# Nanobody substitutions against the ribonuclease VapC

The nanobody covers a largely helical surface of the bacterial ribonuclease VapC, where many glutamates lie among a few basic and hydrophobic side chains. All structures and binding effects described here are computer predictions, not measurements.

Target sequence: MNVVLDANFIVAAITPNPFREAAEKMLEFWQNEKTNLHAPELARYEVANALTRSISAGLWGQESLEEFCNEIAFLPITYHPIVGEEARIVEIALSLSRRSAYDAAYLALAESLKAELWTLDGPLYRNAIGCGFNLRLLERS

Starting nanobody: EVQLVESGGGLVQAGESLRLSCAASGSTSNIFKMGWYRQPPGKQREGVAAIGKYGYLYYAESVKGRFAISKANAKNTVYLQMNSLRPEDTAVYYCKVRKGDDLYWGQGTQVTVSS

Co-folded model of the target and the binder:
Amino acid sequence: MNVVLDANFIVAAITPNPFREAAEKMLEFWQNEKTNLHAPELARYEVANALTRSISAGLWGQESLEEFCNEIAFLPITYHPIVGEEARIVEIALSLSRRSAYDAAYLALAESLKAELWTLDGPLYRNAIGCGFNLRLLERS
Amino acid sequence: EVQLVESGGGLVQAGESLRLSCAASGSTSNIFKMGWYRQPPGKQREGVAAIGKYGYLYYAESVKGRFAISKANAKNTVYLQMNSLRPEDTAVYYCKVRKGDDLYWGQGTQVTVSS
């Protein structure tokens, strides 16, 4: 089985936050089911951006960065380039009435792998599920 | 507070095995993750292996297939079985525990692997 992880799921799994325990519980479930974890390469940049914003805002000190990077390295995620998927990504973005393609890259990967996309983004979830995409919203424990 | 006591380090030859242990004491309820980090000479500390509350296993790519982490819940003790040791595994190995969002570190134990 395959799942695709949104950047916000990855951040939830590796940082102090109310969703961390739920994300780690799902990681345990997937390991027990021998489920493969995937993300687009874009996710690396989005995770780095999320950490940058949180540290700049004073949520954590810069000394936490070593810990977060080590936690990311522990996650057994296969990262995928978008080569050959550009047209499908644009089609998905337009079908969701989006002005940018970032969320669509995750959905395109999930579609190509016949996988669920796991996200914490409620607006994305509601929009994409209504359009027939396969995704799940992570809920707090 | 959580106190951590590491043991099992030492000097070994390449290809040999060591088993590290880390016993947690004090306020040990709600420990979510226990694991091992290492600091090679002249390098930054890096994660080696960890085990989560729900049994999820974390391994650095450089040790997969050679190292195995396990936990004895009744003893609040985590073990690192290190097989097929290489000179590159030479480091101070630290136990780390996460209780809630608080982090606790052991004093470190030296592992030296000679060729």

Residues are numbered sequentially along each chain, not by an antibody scheme. Each mutant is compared with the parent sequence, meaning the best design up to that point.

## G55R

Gly55, in the nanobody's CDR2, only grazes target Glu28 and Gln31. With arginine here, predicted binding is improved, and G55R is carried forward.

Arg55 itself hardly reaches Glu28, but the nanobody shifts. Its Phe32 now meets target Arg20, and its Lys53 makes a backbone hydrogen bond with Glu24, while its Arg98 leaves both target residues. The benefit is probably indirect.

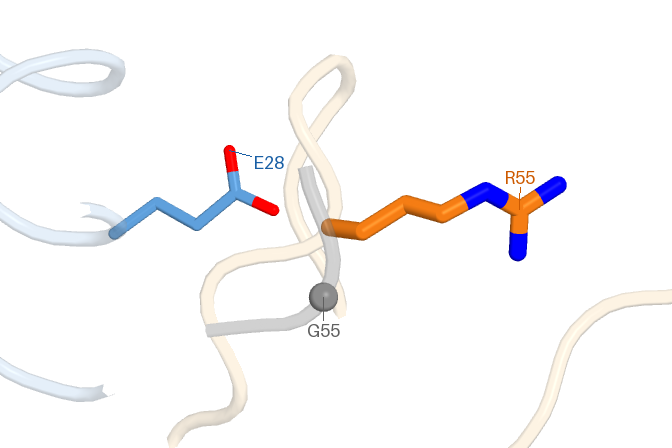
G55R near target Glu28, with the old residue in gray, the new one in orange and the target in blue. Dashes in these pictures mark polar contacts in a single prediction; the text counts only contacts that most of the models share.

## Y54P and L103F

In CDR2, Tyr54 lies against target Glu21, Glu24 and Lys25, hydrogen bonding to both glutamates. In CDR3, Leu103 rests on target Glu67. The double mutant is expected to be a far weaker binder, and no reliable pose emerges. Proline removes a broad contact surface and constrains the backbone, although Phe103 may share the blame.

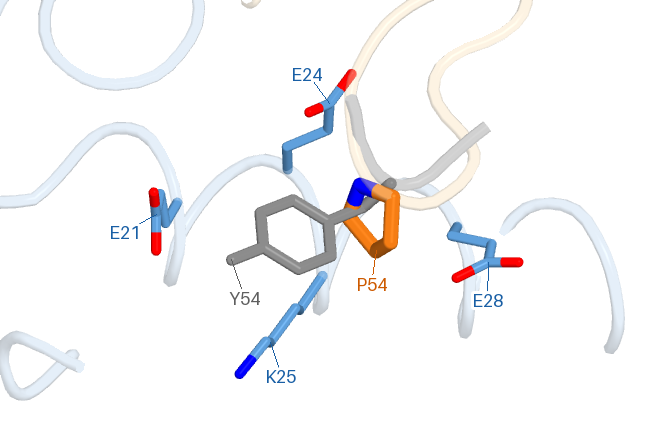
Y54P laid onto the parent's pose, beside target Glu21, Glu24, Lys25 and Glu28.

## L103R

Arginine replaces the nanobody's Leu103, which contacts target Glu67. This substitution is predicted to destabilize the complex.

Arg103 forms a salt bridge with Glu67, but the nanobody loses its backbone hydrogen bonds to Glu24 and its Phe32 contact with Arg20. Its Arg98, which pairs with Glu67 in the parent, moves back to Glu24, so the two arginines may be competing.

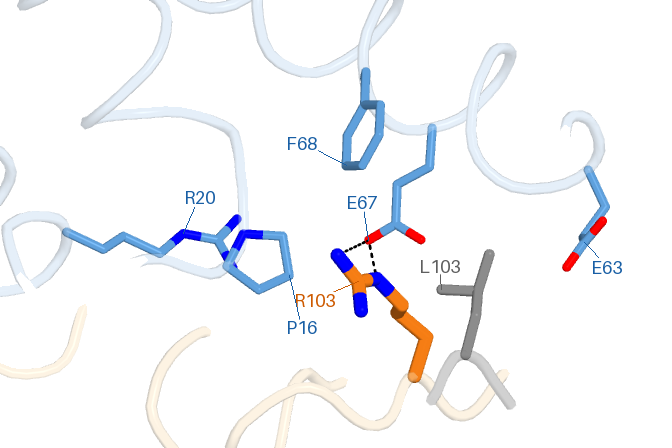
L103R among target Pro16, Arg20, Glu63, Glu67 and Phe68.

## Y58F

Tyr58 of CDR2 leans on target Phe74, and phenylalanine removes only its hydroxyl. The mutant is far inferior by the score and cannot be placed with confidence. The parent's contacts do not explain so large an effect.

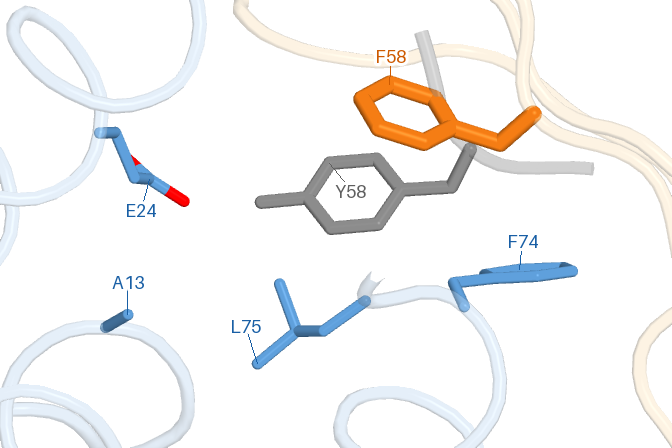
Y58F with target Ala13, Glu24, Phe74 and Leu75.

## Y56R and R98E

Tyr56 of CDR2 touches target Glu24, Leu27 and Gln31. Arg98 of CDR3 contacts target Pro16, hydrogen bonds to Ser64 and pairs with Glu67. This mutant outperforms the parent in silico, and both substitutions are kept.

Arg56 lies along Leu27 and Glu28 and makes a salt bridge with Glu24, which also gains a hydrogen bond from the nanobody's Tyr58. Glu98 pairs with target Arg20, despite sitting near Glu67 and Glu71. Better charge matching is a plausible reason, though the two contributions cannot be separated here.

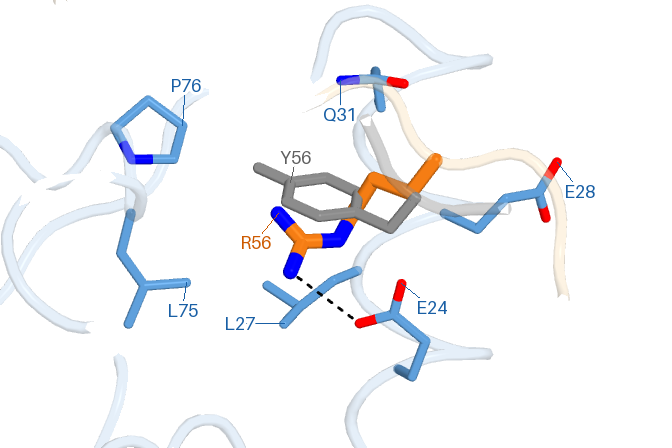
Y56R with target Glu24, Leu27, Glu28, Gln31, Leu75 and Pro76.

## Y54R

The nanobody's Tyr54 now spans target Glu21, Glu24, Lys25 and Glu28, with a hydrogen bond to Glu21. Arginine in its place sharply reduces predicted binding and leaves the pose uncertain. Even among glutamates, positive charge apparently cannot replace the flat ring and its hydroxyl.

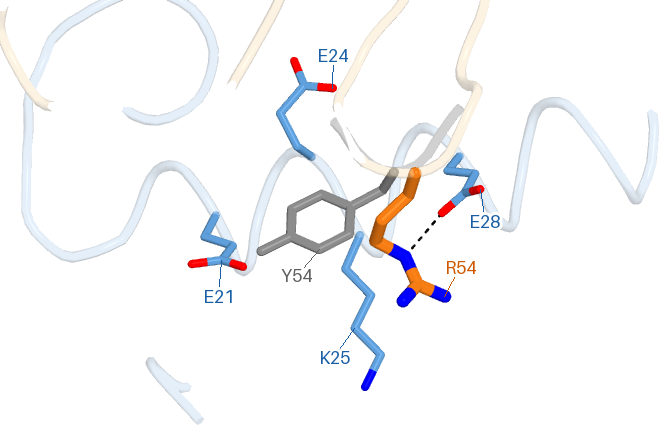
Y54R facing target Glu21, Glu24, Lys25 and Glu28.

## Y54D and E98D

Aspartate replaces both Tyr54, on that same target patch, and Glu98, the partner of target Arg20. The pair is predicted to destabilize the complex severely, with no dependable pose. Asp54 would bring negative charge to an acidic patch while giving up the ring, and the shorter Asp98 might struggle to reach Arg20. Either could contribute.

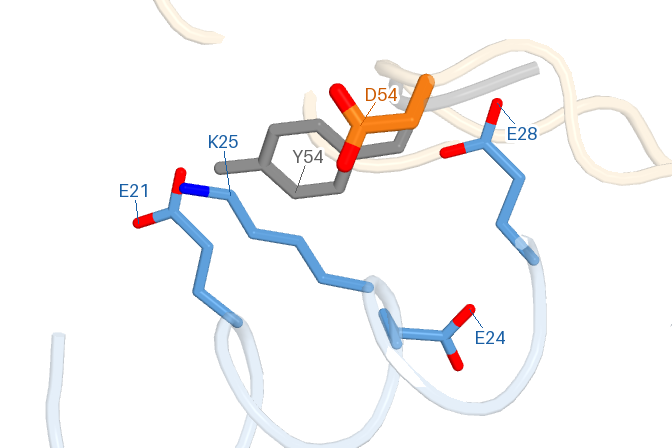
Y54D beside target Glu21, Glu24, Lys25 and Glu28.

## R56F

The nanobody's Arg56 pairs with target Glu24 and contacts Leu27 and Glu28. With phenylalanine here, the mutant underperforms in silico.

The ring additionally reaches Gln31 and Pro76, but the salt bridge disappears, as do hydrogen bonds from the nanobody's Tyr58 to Glu24 and Gly47 to Asn70. This suggests that charge pairing is worth more here than wider contact.

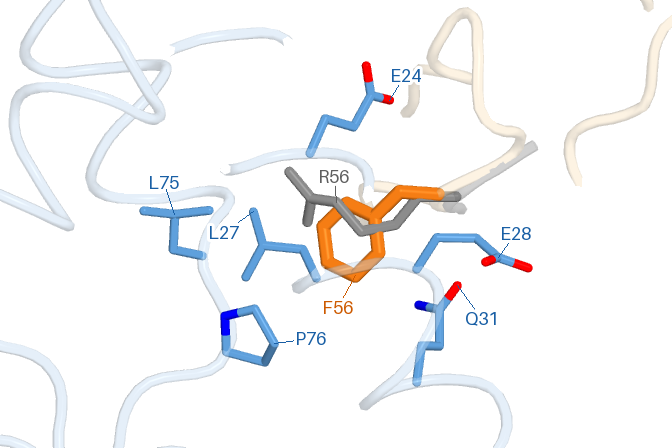
R56F with target Glu24, Leu27, Glu28, Gln31, Leu75 and Pro76.

## G52Q and R56Y

Gly52 of CDR2 just brushes target Glu24, the salt-bridge partner of Arg56. Predicted binding is greatly reduced in this mutant, which has no convincing pose. Tyrosine gives up the charge pair but was accommodated in earlier parents, so crowding by Gln52 is a reasonable, unproven suspect.

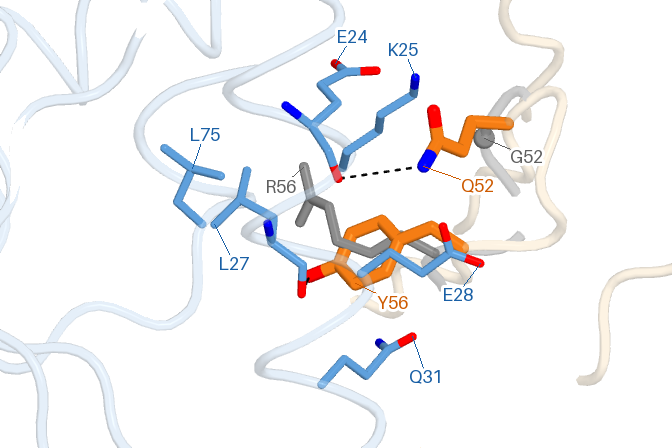
R56Y and G52Q near target Glu24, Lys25, Leu27, Glu28, Gln31 and Leu75.

## Y58Q and Y59F

The nanobody's Tyr58 hydrogen bonds to target Glu24 and rests on Phe74, which the neighboring Tyr59 scarcely touches. After both substitutions, predicted binding is essentially unchanged, and the parent sequence stays.

Gln58 keeps the Phe74 contact without the hydrogen bond, Phe59 remains peripheral, and Arg56 gains contact with target Gln31. Position 58 seems not to need a ring.

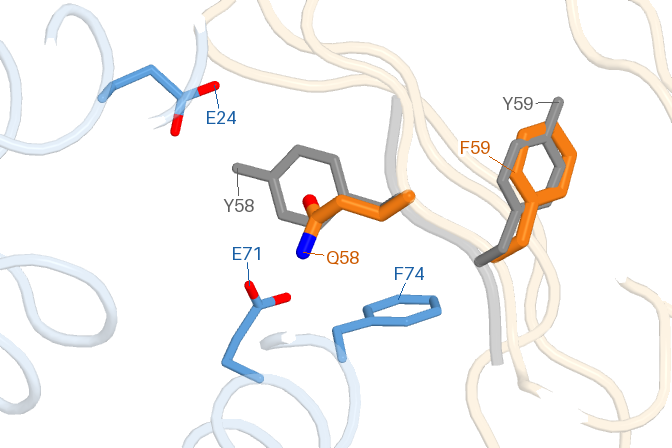
Y58Q and Y59F with target Glu24, Glu71 and Phe74.

## F32H and Y59W

Phe32 of CDR1 covers target Arg20, Glu21 and Glu24, whereas Tyr59 lies at the fringe of Phe74. The mutant is far inferior by the score, and its placement is unreliable. The smaller, more polar histidine may cover those side chains poorly, or the bulky tryptophan may disturb CDR2.

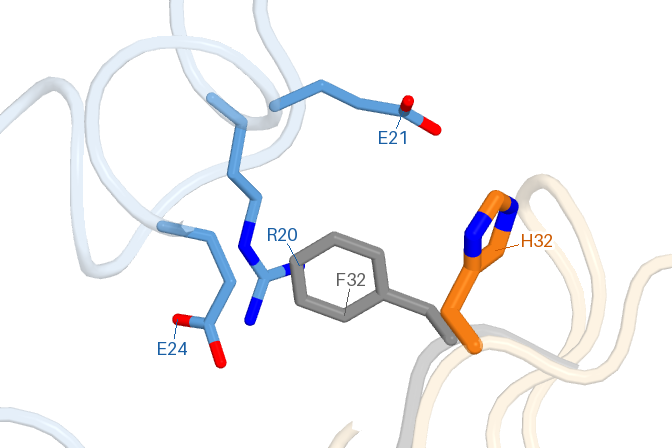
F32H laid onto the parent's pose, beside target Arg20, Glu21 and Glu24.

## K33T and Y59G

Lys33 of CDR1 pairs with target Glu71 and sits near the like-charged Arg20, while Tyr59 makes little target contact. This combination is expected to be a much weaker binder and yields no trustworthy pose. Threonine cannot form the salt bridge, and glycine may loosen the nanobody's backbone, but neither effect is isolated.

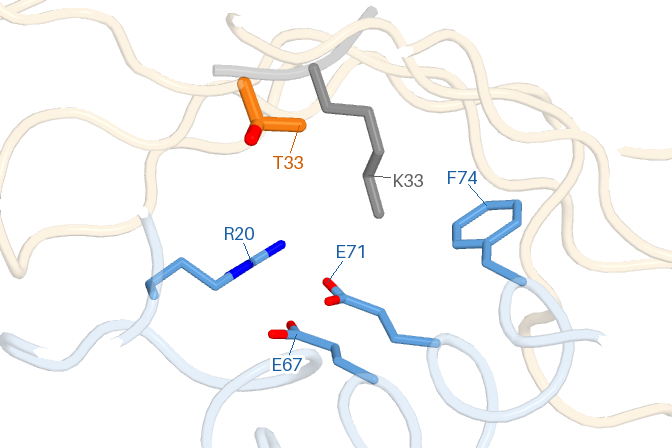
K33T among target Arg20, Glu67, Glu71 and Phe74.

## Y58M

Methionine replaces the nanobody's Tyr58, which contacts target Phe74 and hydrogen bonds to Glu24. The substitution is predicted to stabilize the complex and joins the parent sequence.

Met58 gives up the hydrogen bond but stays on Phe74, which the nanobody's Ala50 now also touches. A flexible hydrophobic chain may fit this ring more closely. Since methionine and glutamine also lack a hydroxyl, its loss alone is unlikely to explain the Y58F result.

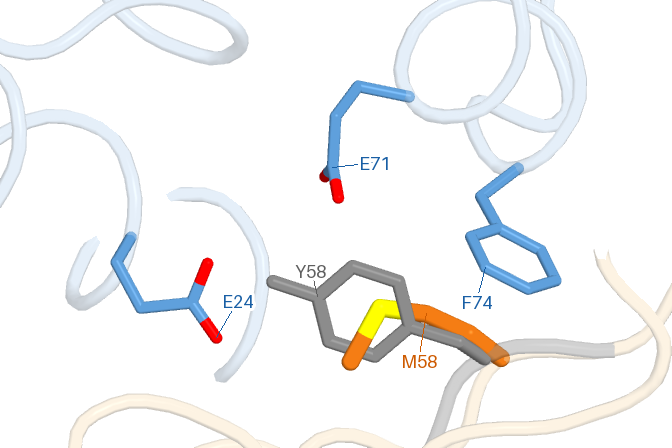
Y58M with target Glu24, Glu71 and Phe74.

## R55Q

The nanobody's Arg55 only skims target Glu28 and Gln31. Glutamine leaves predicted binding about the same and is not adopted. Its contacts are equally faint, suggesting that charge here matters little in this parent.

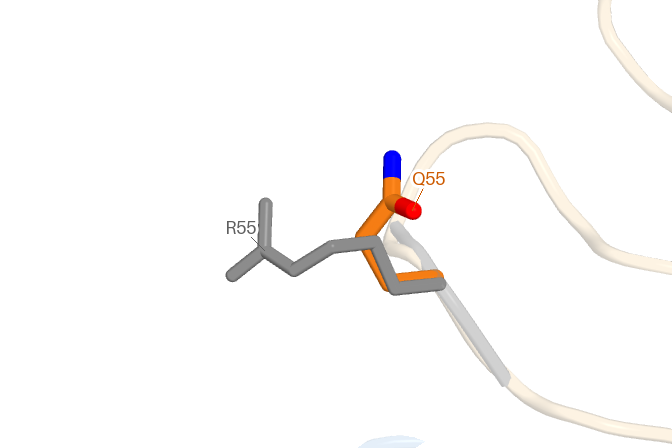
R55Q, with no target residue close enough to be drawn.

## R55G and L103R

The peripheral Arg55 reverts to glycine, and Leu103, resting on target Glu67, becomes arginine. The mutant is superior by the score, and both substitutions are retained.

Gly55 remains marginal. Arg103 forms a salt bridge with Glu67 despite the nearby target Arg20, while the nanobody's Lys96 loses its pairing with Glu71. L103R was unfavorable earlier, when position 98 held arginine. Glu98 may now make the extra positive charge welcome, although the reversion and other intervening changes could also matter.

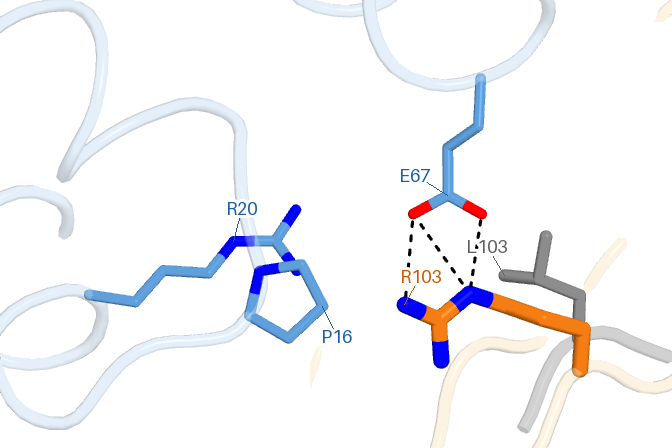
L103R with target Pro16, Arg20 and Glu67.

## What the predictions favor on this surface

The best design overall carries Y56R, Y58M, R98E and L103R. It is expected to be a far stronger binder than the starting nanobody, and its interface is modelled with confidence.

Final nanobody: EVQLVESGGGLVQAGESLRLSCAASGSTSNIFKMGWYRQPPGKQREGVAAIGKYGRLMYAESVKGRFAISKANAKNTVYLQMNSLRPEDTAVYYCKVEKGDDRYWGQGTQVTVSS

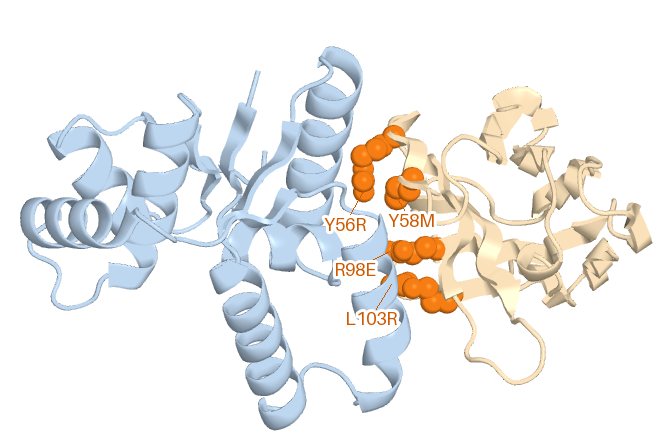
The final complex, with the target in pale blue, the nanobody in pale orange and side chains that differ from the start as orange spheres.

The predictions favor charges placed opposite specific partners. Nanobody Arg56 meets target Glu24, Lys33 meets Glu71, Lys53 meets Glu21, framework Arg45 meets Glu66, and Lys96 and Arg103 meet Glu67. The acidic Glu98 answers target Arg20.

They also favor aromatic cover from the nanobody's Tyr54 over Glu21, Glu24, Lys25 and Glu28, and probably from Phe32 beside Arg20. Target Phe74 is best served by a flexible methionine at position 58, while position 55 is tolerant.

The models argue against replacing Tyr54, placing phenylalanine at 56 or 58, and combining arginines at 98 and 103. Changes to Phe32, Lys33 and Gly52, and tryptophan or glycine at 59, also call for caution, though they appear only in paired substitutions.